The target is a DUF2790 domain-containing protein from Burkholderiales.

Target sequence: MKPIHCLPALLFLASTLAFSGQIKSKDEAIKLAIDAIHKYHLTTLKDECGVADVIEKPSYFEIIVRELHTKNCGGTPETGPRLFNVRVRKHDGQLTSDVYDGTNYKRVDHQLVPAR

Starting antibody Fv, with heavy (H:) and light (L:) chains each numbered sequentially: VH: EVQLVESGGGLVQPGGSLRLSCAASGFTFSDSYMNWVRQAPGKGLEWVGEIRNKAKGYTTHYAESVKGRFTISRDDSKNSLYLQMNSLKTEDTAVYYCARDSNYSGSSSYDDYYEAPWGQGTTVTVSS VL: DIVMTQTPLSLSVTPGQPASISCKSSQSFYTLKPGPYINWVLQKPGQSPQRLIYEASNRDSGVPDRFSGSGSGTDFTLKISRVEAEDVGVYYCMQDGYYYTFGQGTKLEIK

The two are predicted to dock like this:
């Protein structure tokens, strides 16, 4: 009998989806999005120079990632350009983002090259 | 040791002028952004304004309550910060503190060099 | 306009008991790391202000480990695990990402 090579990967995927239950709050959604931004390197922006705003939609939370133009980060203080969005599905926490092409929402758990 | 010492406070009539000084030591003053903060008697802390360093053109920014009446300046050769206060009002009565900006220090590793002390304050009283 | 709102505004604590102070920001600081611009400042009776916590959770040099800061986004907390008599004073949260904005202050007293 051969060991099942997928068993550790299934347990790992189940662990990474440990929040597969409903996502009920903006704070939970933002935390998941930020964790994914770091895990998948969705931006080169310094962490203190990016901000995430959240809008609740009927079936998902929309996380809008913007530049934060503090004195440490430069730029015009009255502007905060949008970089990309992350959508957190309420039912199971699935993450999608338009970061890869600026238009289409793709699952974040794929290893794709993000836009700058 | 990082130190900030304010001076120049006193009693002045409404409409008068006063110049505060802040002597700095123990850090690279010329690289730092500097702030003035005040506290009216029995009240909380209120930001007055900032001045940035030479690399940022010595730009200044002010709270709306003092804009047009107060001017912040610095002399990097003397490690000194100044607050020129004109057209003083009774509402300007406060203890005035200078403070090193904690977000910008210019030269050191984050954990070892990042000190943001406050001075002892100097008292300005504006009354007739 | 960033408004920092503290609760409670006054706190009376028996020595040795814990204390907790909340700070809420009117603007989201859900930065891609916790609280890079959030500080806590203590003003003891008759003294100048002194910074206790920077970047929401980092203690300044010489600050006892019974003080801890936490939070992200709009919600930040200062905790004192065991209040001592020397801890009396007014605690301010503040943001320094732009200019300075202070909370109203929380007066801590020993009962």

Every structure and binding outcome described here comes from prediction rather than experiment.

## Mutant 1

Mutating L:leucine 32 to tyrosine and L:tyrosine 37 to phenylalanine lowers predicted affinity relative to the starting design, which remains the incumbent. L:Leu32 rests against target Ile37, Asp47 and Gly50, while L:Tyr37 hydrogen-bonds to target Thr70 and the Glu48 backbone. The mutant cannot be placed reliably on the target. Loss of the L:Tyr37 hydroxyl is a plausible cause, but neither mutation is tested alone.

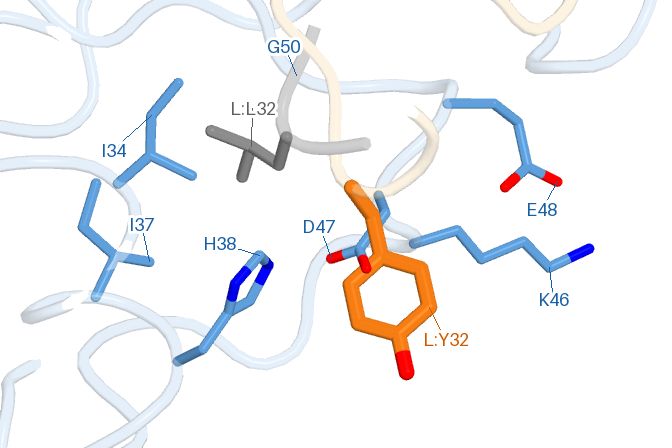
L:leucine 32 to tyrosine, overlaid on the earlier pose, with the old side chain gray, the new one orange and target residues, including Ile37, His38 and Asp47, blue. Here and below, any dashes link polar atoms that lie close in one sampled model; the description keeps to bonds found in a majority of the models.

## Mutant 2

With H:arginine 52 to tyrosine and H:tyrosine 104 to glycine, the design is superior by the score and becomes the incumbent. H:Arg52 only grazes target Lys71, whereas H:Tyr52 lies against it, offering a ring in place of a like charge. H:Tyr104 has no stable target contact, but the H:Gly104 backbone hydrogen-bonds to target Asn72, perhaps helped by glycine's flexibility. Either mutation could supply the gain.

Elsewhere, H:Asn103, L:Tyr30 and L:Thr31 gain packing against target Lys71, Ile34 and Glu48, respectively, and L:Tyr30 loses its hydrogen bond to target Asp27.

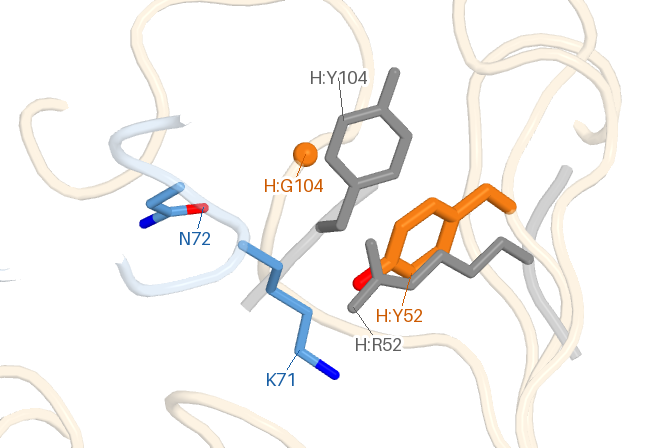
H:arginine 52 to tyrosine and H:tyrosine 104 to glycine, beside target Lys71 and Asn72.

## Mutant 3

Combining L:leucine 32 to glutamine with L:glycine 97 to isoleucine is computed to be strongly unfavorable. No dependable pose emerges to show why. Glutamine may be too polar to replace leucine against target Ile37, and a branched side chain may disturb the backbone hydrogen bond between L:Gly97 and target Lys71.

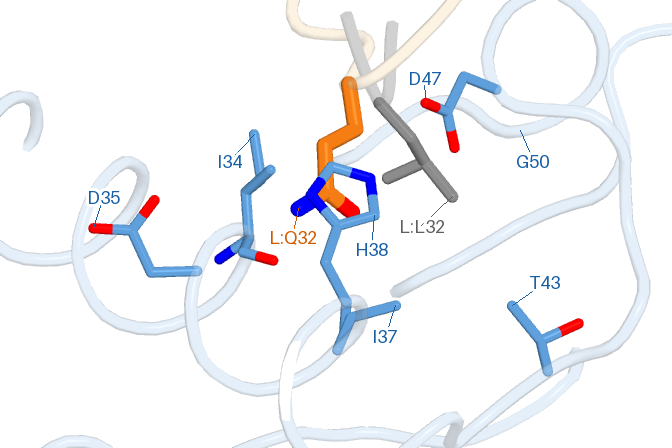
L:leucine 32 to glutamine, overlaid on the earlier pose near target Ile37, His38 and Asp47.

## Mutant 4

Predicted affinity is much lower after H:aspartate 111 to isoleucine and L:leucine 32 to asparagine. H:Asp111 lies near the like charge of target Glu48, so neutralizing it might be expected to help. However, the polar asparagine probably sacrifices leucine's hydrophobic packing. With the mutant's placement uncertain, the two effects cannot be separated.

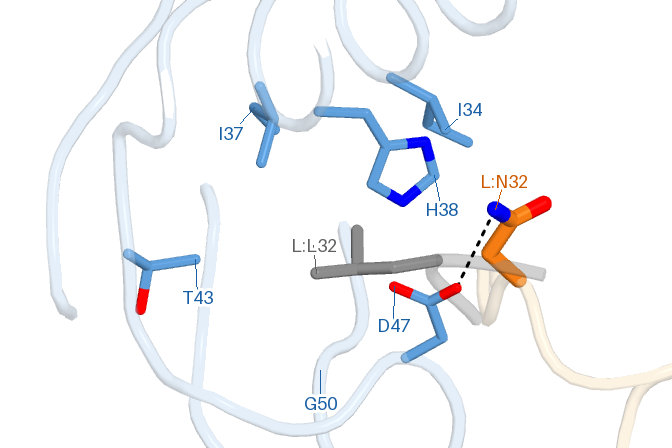
L:leucine 32 to asparagine, near target Ile37, Asp47 and Gly50.

## Mutant 5

Changing L:tyrosine 98 to glutamine and L:tyrosine 99 to aspartate leaves the design far inferior by the score. In the incumbent, L:Tyr98 packs against target His69 and Thr70 and hydrogen-bonds through its backbone to target Lys71, which L:Tyr99 merely brushes. The mutant has no convincing binding mode, possibly because the loop loses its aromatic surface.

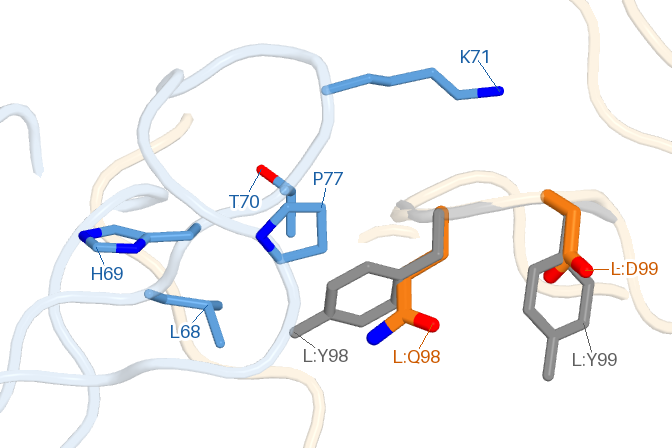
L:tyrosine 98 to glutamine and L:tyrosine 99 to aspartate, overlaid on the earlier pose near target His69, Thr70 and Lys71.

## Mutant 6

H:serine 108 to glycine, paired with L:tyrosine 98 to lysine, sharply lowers predicted affinity. H:Ser108 makes no persistent target contact, so suspicion falls on the lysine, which replaces a packing ring with a positive charge near target Lys71. The modelled complex is too uncertain to confirm this, and glycine could also loosen the heavy-chain loop.

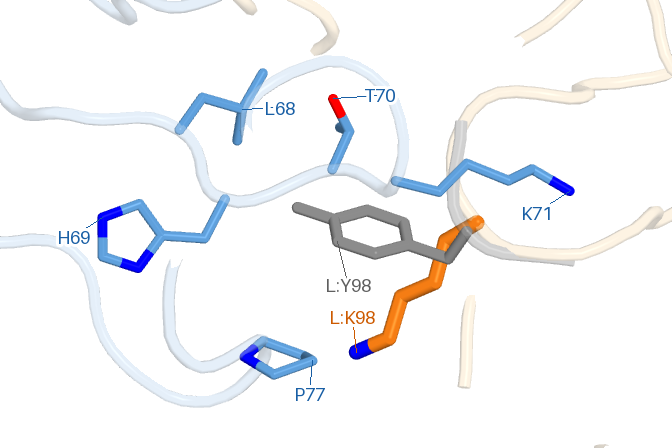
L:tyrosine 98 to lysine, overlaid on the earlier pose near target His69, Thr70 and Lys71.

## Mutant 7

The pair H:aspartate 111 to serine and L:tyrosine 37 to asparagine is computed to be highly unfavorable. Besides forming its hydrogen bonds, L:Tyr37 packs against target Glu48, Thr70 and Asn72. Asparagine is probably too short to do the same, although the lack of a trustworthy pose leaves the role of each mutation open.

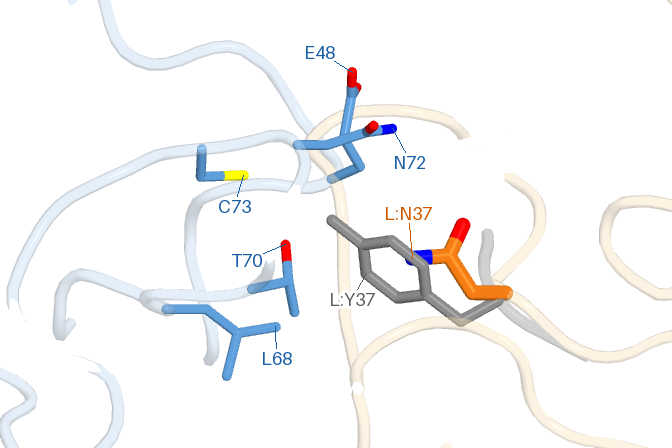
L:tyrosine 37 to asparagine, overlaid on the earlier pose near target Glu48, Thr70 and Asn72.

## Mutant 8

When H:aspartate 111 to threonine accompanies L:tyrosine 98 to lysine, the mutant is far inferior to the incumbent by the score. Its contacts cannot be assigned with confidence. L:Lys98 has now fared badly with different partner mutations, suggesting that the ring against target His69 and Thr70 matters more than any relief of repulsion near target Glu48.

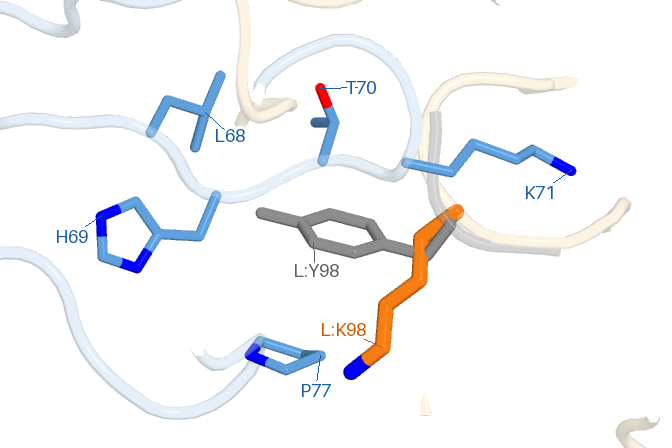
L:tyrosine 98 to lysine, superimposed on the earlier pose beside target Leu68, His69 and Thr70.

## Mutant 9

Together, L:tyrosine 37 to phenylalanine and L:tyrosine 98 to phenylalanine give lower predicted affinity. The rings remain, yet the pose is unreliable. The hydroxyl of L:Tyr37 seems the costlier loss, since that side chain hydrogen-bonds to the target, whereas L:Tyr98 does so through its backbone.

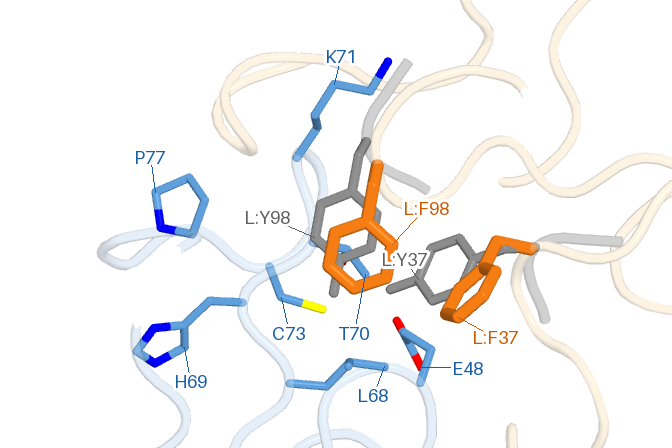
L:tyrosine 37 to phenylalanine and L:tyrosine 98 to phenylalanine, with target Glu48, His69 and Thr70.

## Mutant 10

Introducing H:aspartate 111 to arginine and L:threonine 31 to glutamine is computed to be unfavorable. Arginine could in principle attract target Glu48, while glutamine might disrupt the packing of L:Thr31 against that same residue. The prediction settles on no clear arrangement, so contacts do not explain the result.

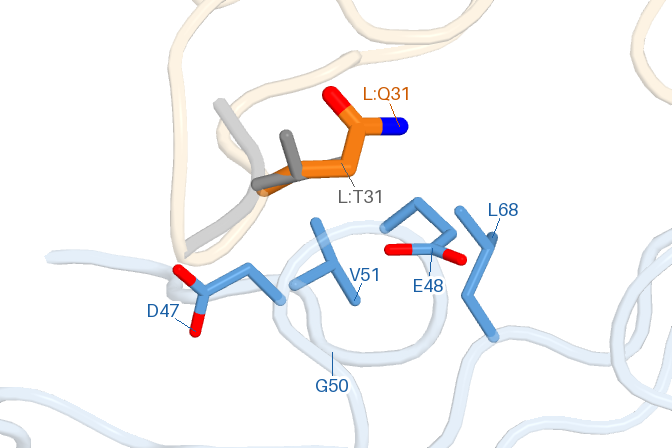
L:threonine 31 to glutamine, near target Asp47, Glu48 and Gly50.

## Mutant 11

L:leucine 32 to phenylalanine and L:tyrosine 98 to tryptophan give much higher predicted affinity, and both enter the incumbent. L:Phe32 retains leucine's packing partners and also reaches target Thr43, Leu45, Val51 and Val65, although its backbone hydrogen bond to target Gly50 is absent in this model. L:Trp98 keeps tyrosine's contacts, adding packing against target Leu68 and a hydrogen bond to the target His69 backbone. L:Tyr30 loses contact with target Ile34.

Phenylalanine appears to fill a largely hydrophobic pocket more completely, while tryptophan offers a broader ring with an NH donor. Their separate contributions are unknown.

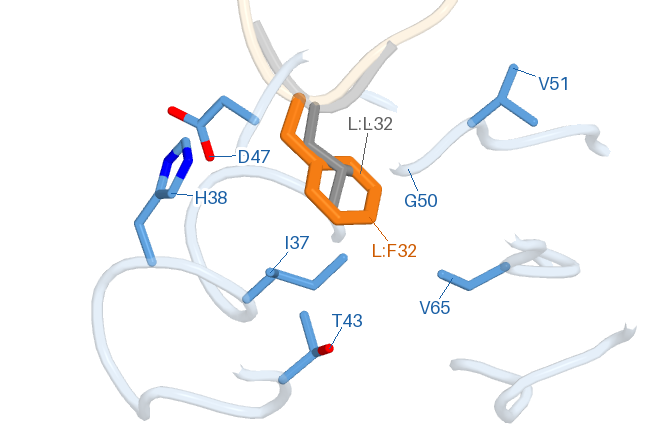
L:leucine 32 to phenylalanine, among target Ile37, Thr43, Val51 and Val65.

## Mutant 12

The mutant carrying H:serine 108 to glutamine and L:tyrosine 37 to histidine is far inferior by the score. It yields no credible pose. Because H:Ser108 has no regular target partner, histidine is the likelier cause: its smaller ring may not reach target Thr70 and the Glu48 backbone as tyrosine does.

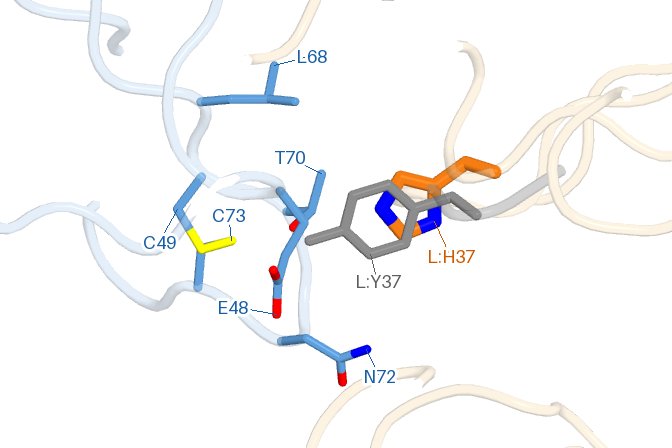
L:tyrosine 37 to histidine, near target Glu48, Thr70 and Asn72.

## Mutant 13

On its own, L:proline 36 to alanine is computed to be favorable and is carried forward. Both side chains lie against target Glu48, so the direct contact does not explain the gain. Releasing proline's backbone constraint may let the loop settle differently: L:Tyr30 regains target Ile34, and L:Tyr37 exchanges packing against target Asn72 for Leu68.

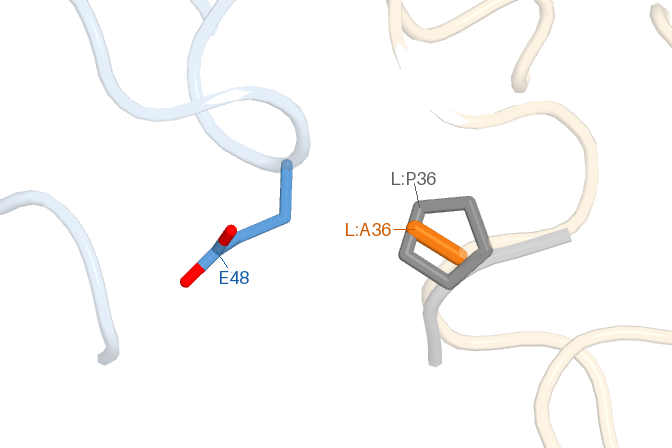
L:proline 36 to alanine, beside target Glu48.

## Mutant 14

The single mutation L:tyrosine 37 to arginine makes predicted affinity much lower. Tyrosine's hydrogen bonds and its packing against target Glu48, Leu68 and Thr70 disappear, leaving L:Arg37 only a glancing contact with target Asn72. L:Ala36 also loses target Glu48, although L:Phe32 gains target Ile34. A positive charge apparently cannot replace the ring and hydroxyl, even near a glutamate.

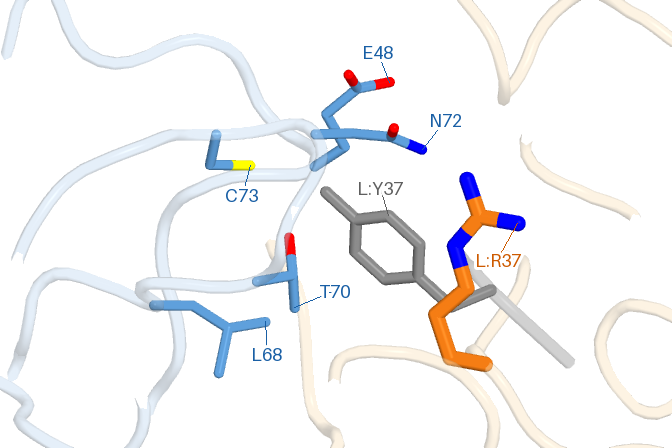
L:tyrosine 37 to arginine, with target Glu48, Leu68, Thr70 and Asn72.

## What the predictions favor

The best design is mutant 13, which carries H:Tyr52, H:Gly104, L:Phe32, L:Ala36 and L:Trp98. It is far superior to the starting design by the score, and its interface is predicted with confidence.

Final sequence: VH: EVQLVESGGGLVQPGGSLRLSCAASGFTFSDSYMNWVRQAPGKGLEWVGEIYNKAKGYTTHYAESVKGRFTISRDDSKNSLYLQMNSLKTEDTAVYYCARDSNGSGSSSYDDYYEAPWGQGTTVTVSS VL: DIVMTQTPLSLSVTPGQPASISCKSSQSFYTFKPGAYINWVLQKPGQSPQRLIYEASNRDSGVPDRFSGSGSGTDFTLKISRVEAEDVGVYYCMQDGWYYTFGQGTKLEIK

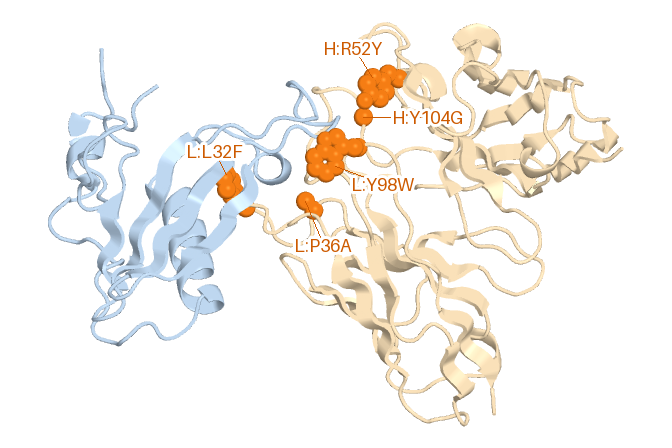
The final complex, with the target pale blue, the binder pale orange and side chains that differ from the start as orange spheres.

The predictions favor an interface built on light-chain aromatics. L:Phe32 occupies the pocket lined by target Ile37, Val51 and Val65, L:Trp98 covers target Leu68 to Thr70, and L:Tyr37 bridges target Glu48 and Thr70 with hydrogen bonds. Beside it, L:Ala36 is preferred to proline. L:Tyr30 and L:Gly97 add backbone hydrogen bonds to target Ala52 and Lys71, respectively.

The heavy chain surrounds target Lys71 with salt bridges from H:Glu50 and H:Asp101 and with the rings of H:Tyr33 and H:Tyr52, while H:Asn103 and H:Gly104 hydrogen-bond to target Asn72.

The predictions argue most clearly against replacing L:Tyr37, since every mutant lacking it is inferior by the score. Evidence from paired mutations also discourages polar replacements for L:Phe32 and nonaromatic ones for L:Trp98. Removing the charge of H:Asp111 never accompanies an improvement, though it is never tested alone. Overall, the models favor fuller aromatic packing that preserves the tyrosine's hydrogen bonds and the acidic cradle around target Lys71.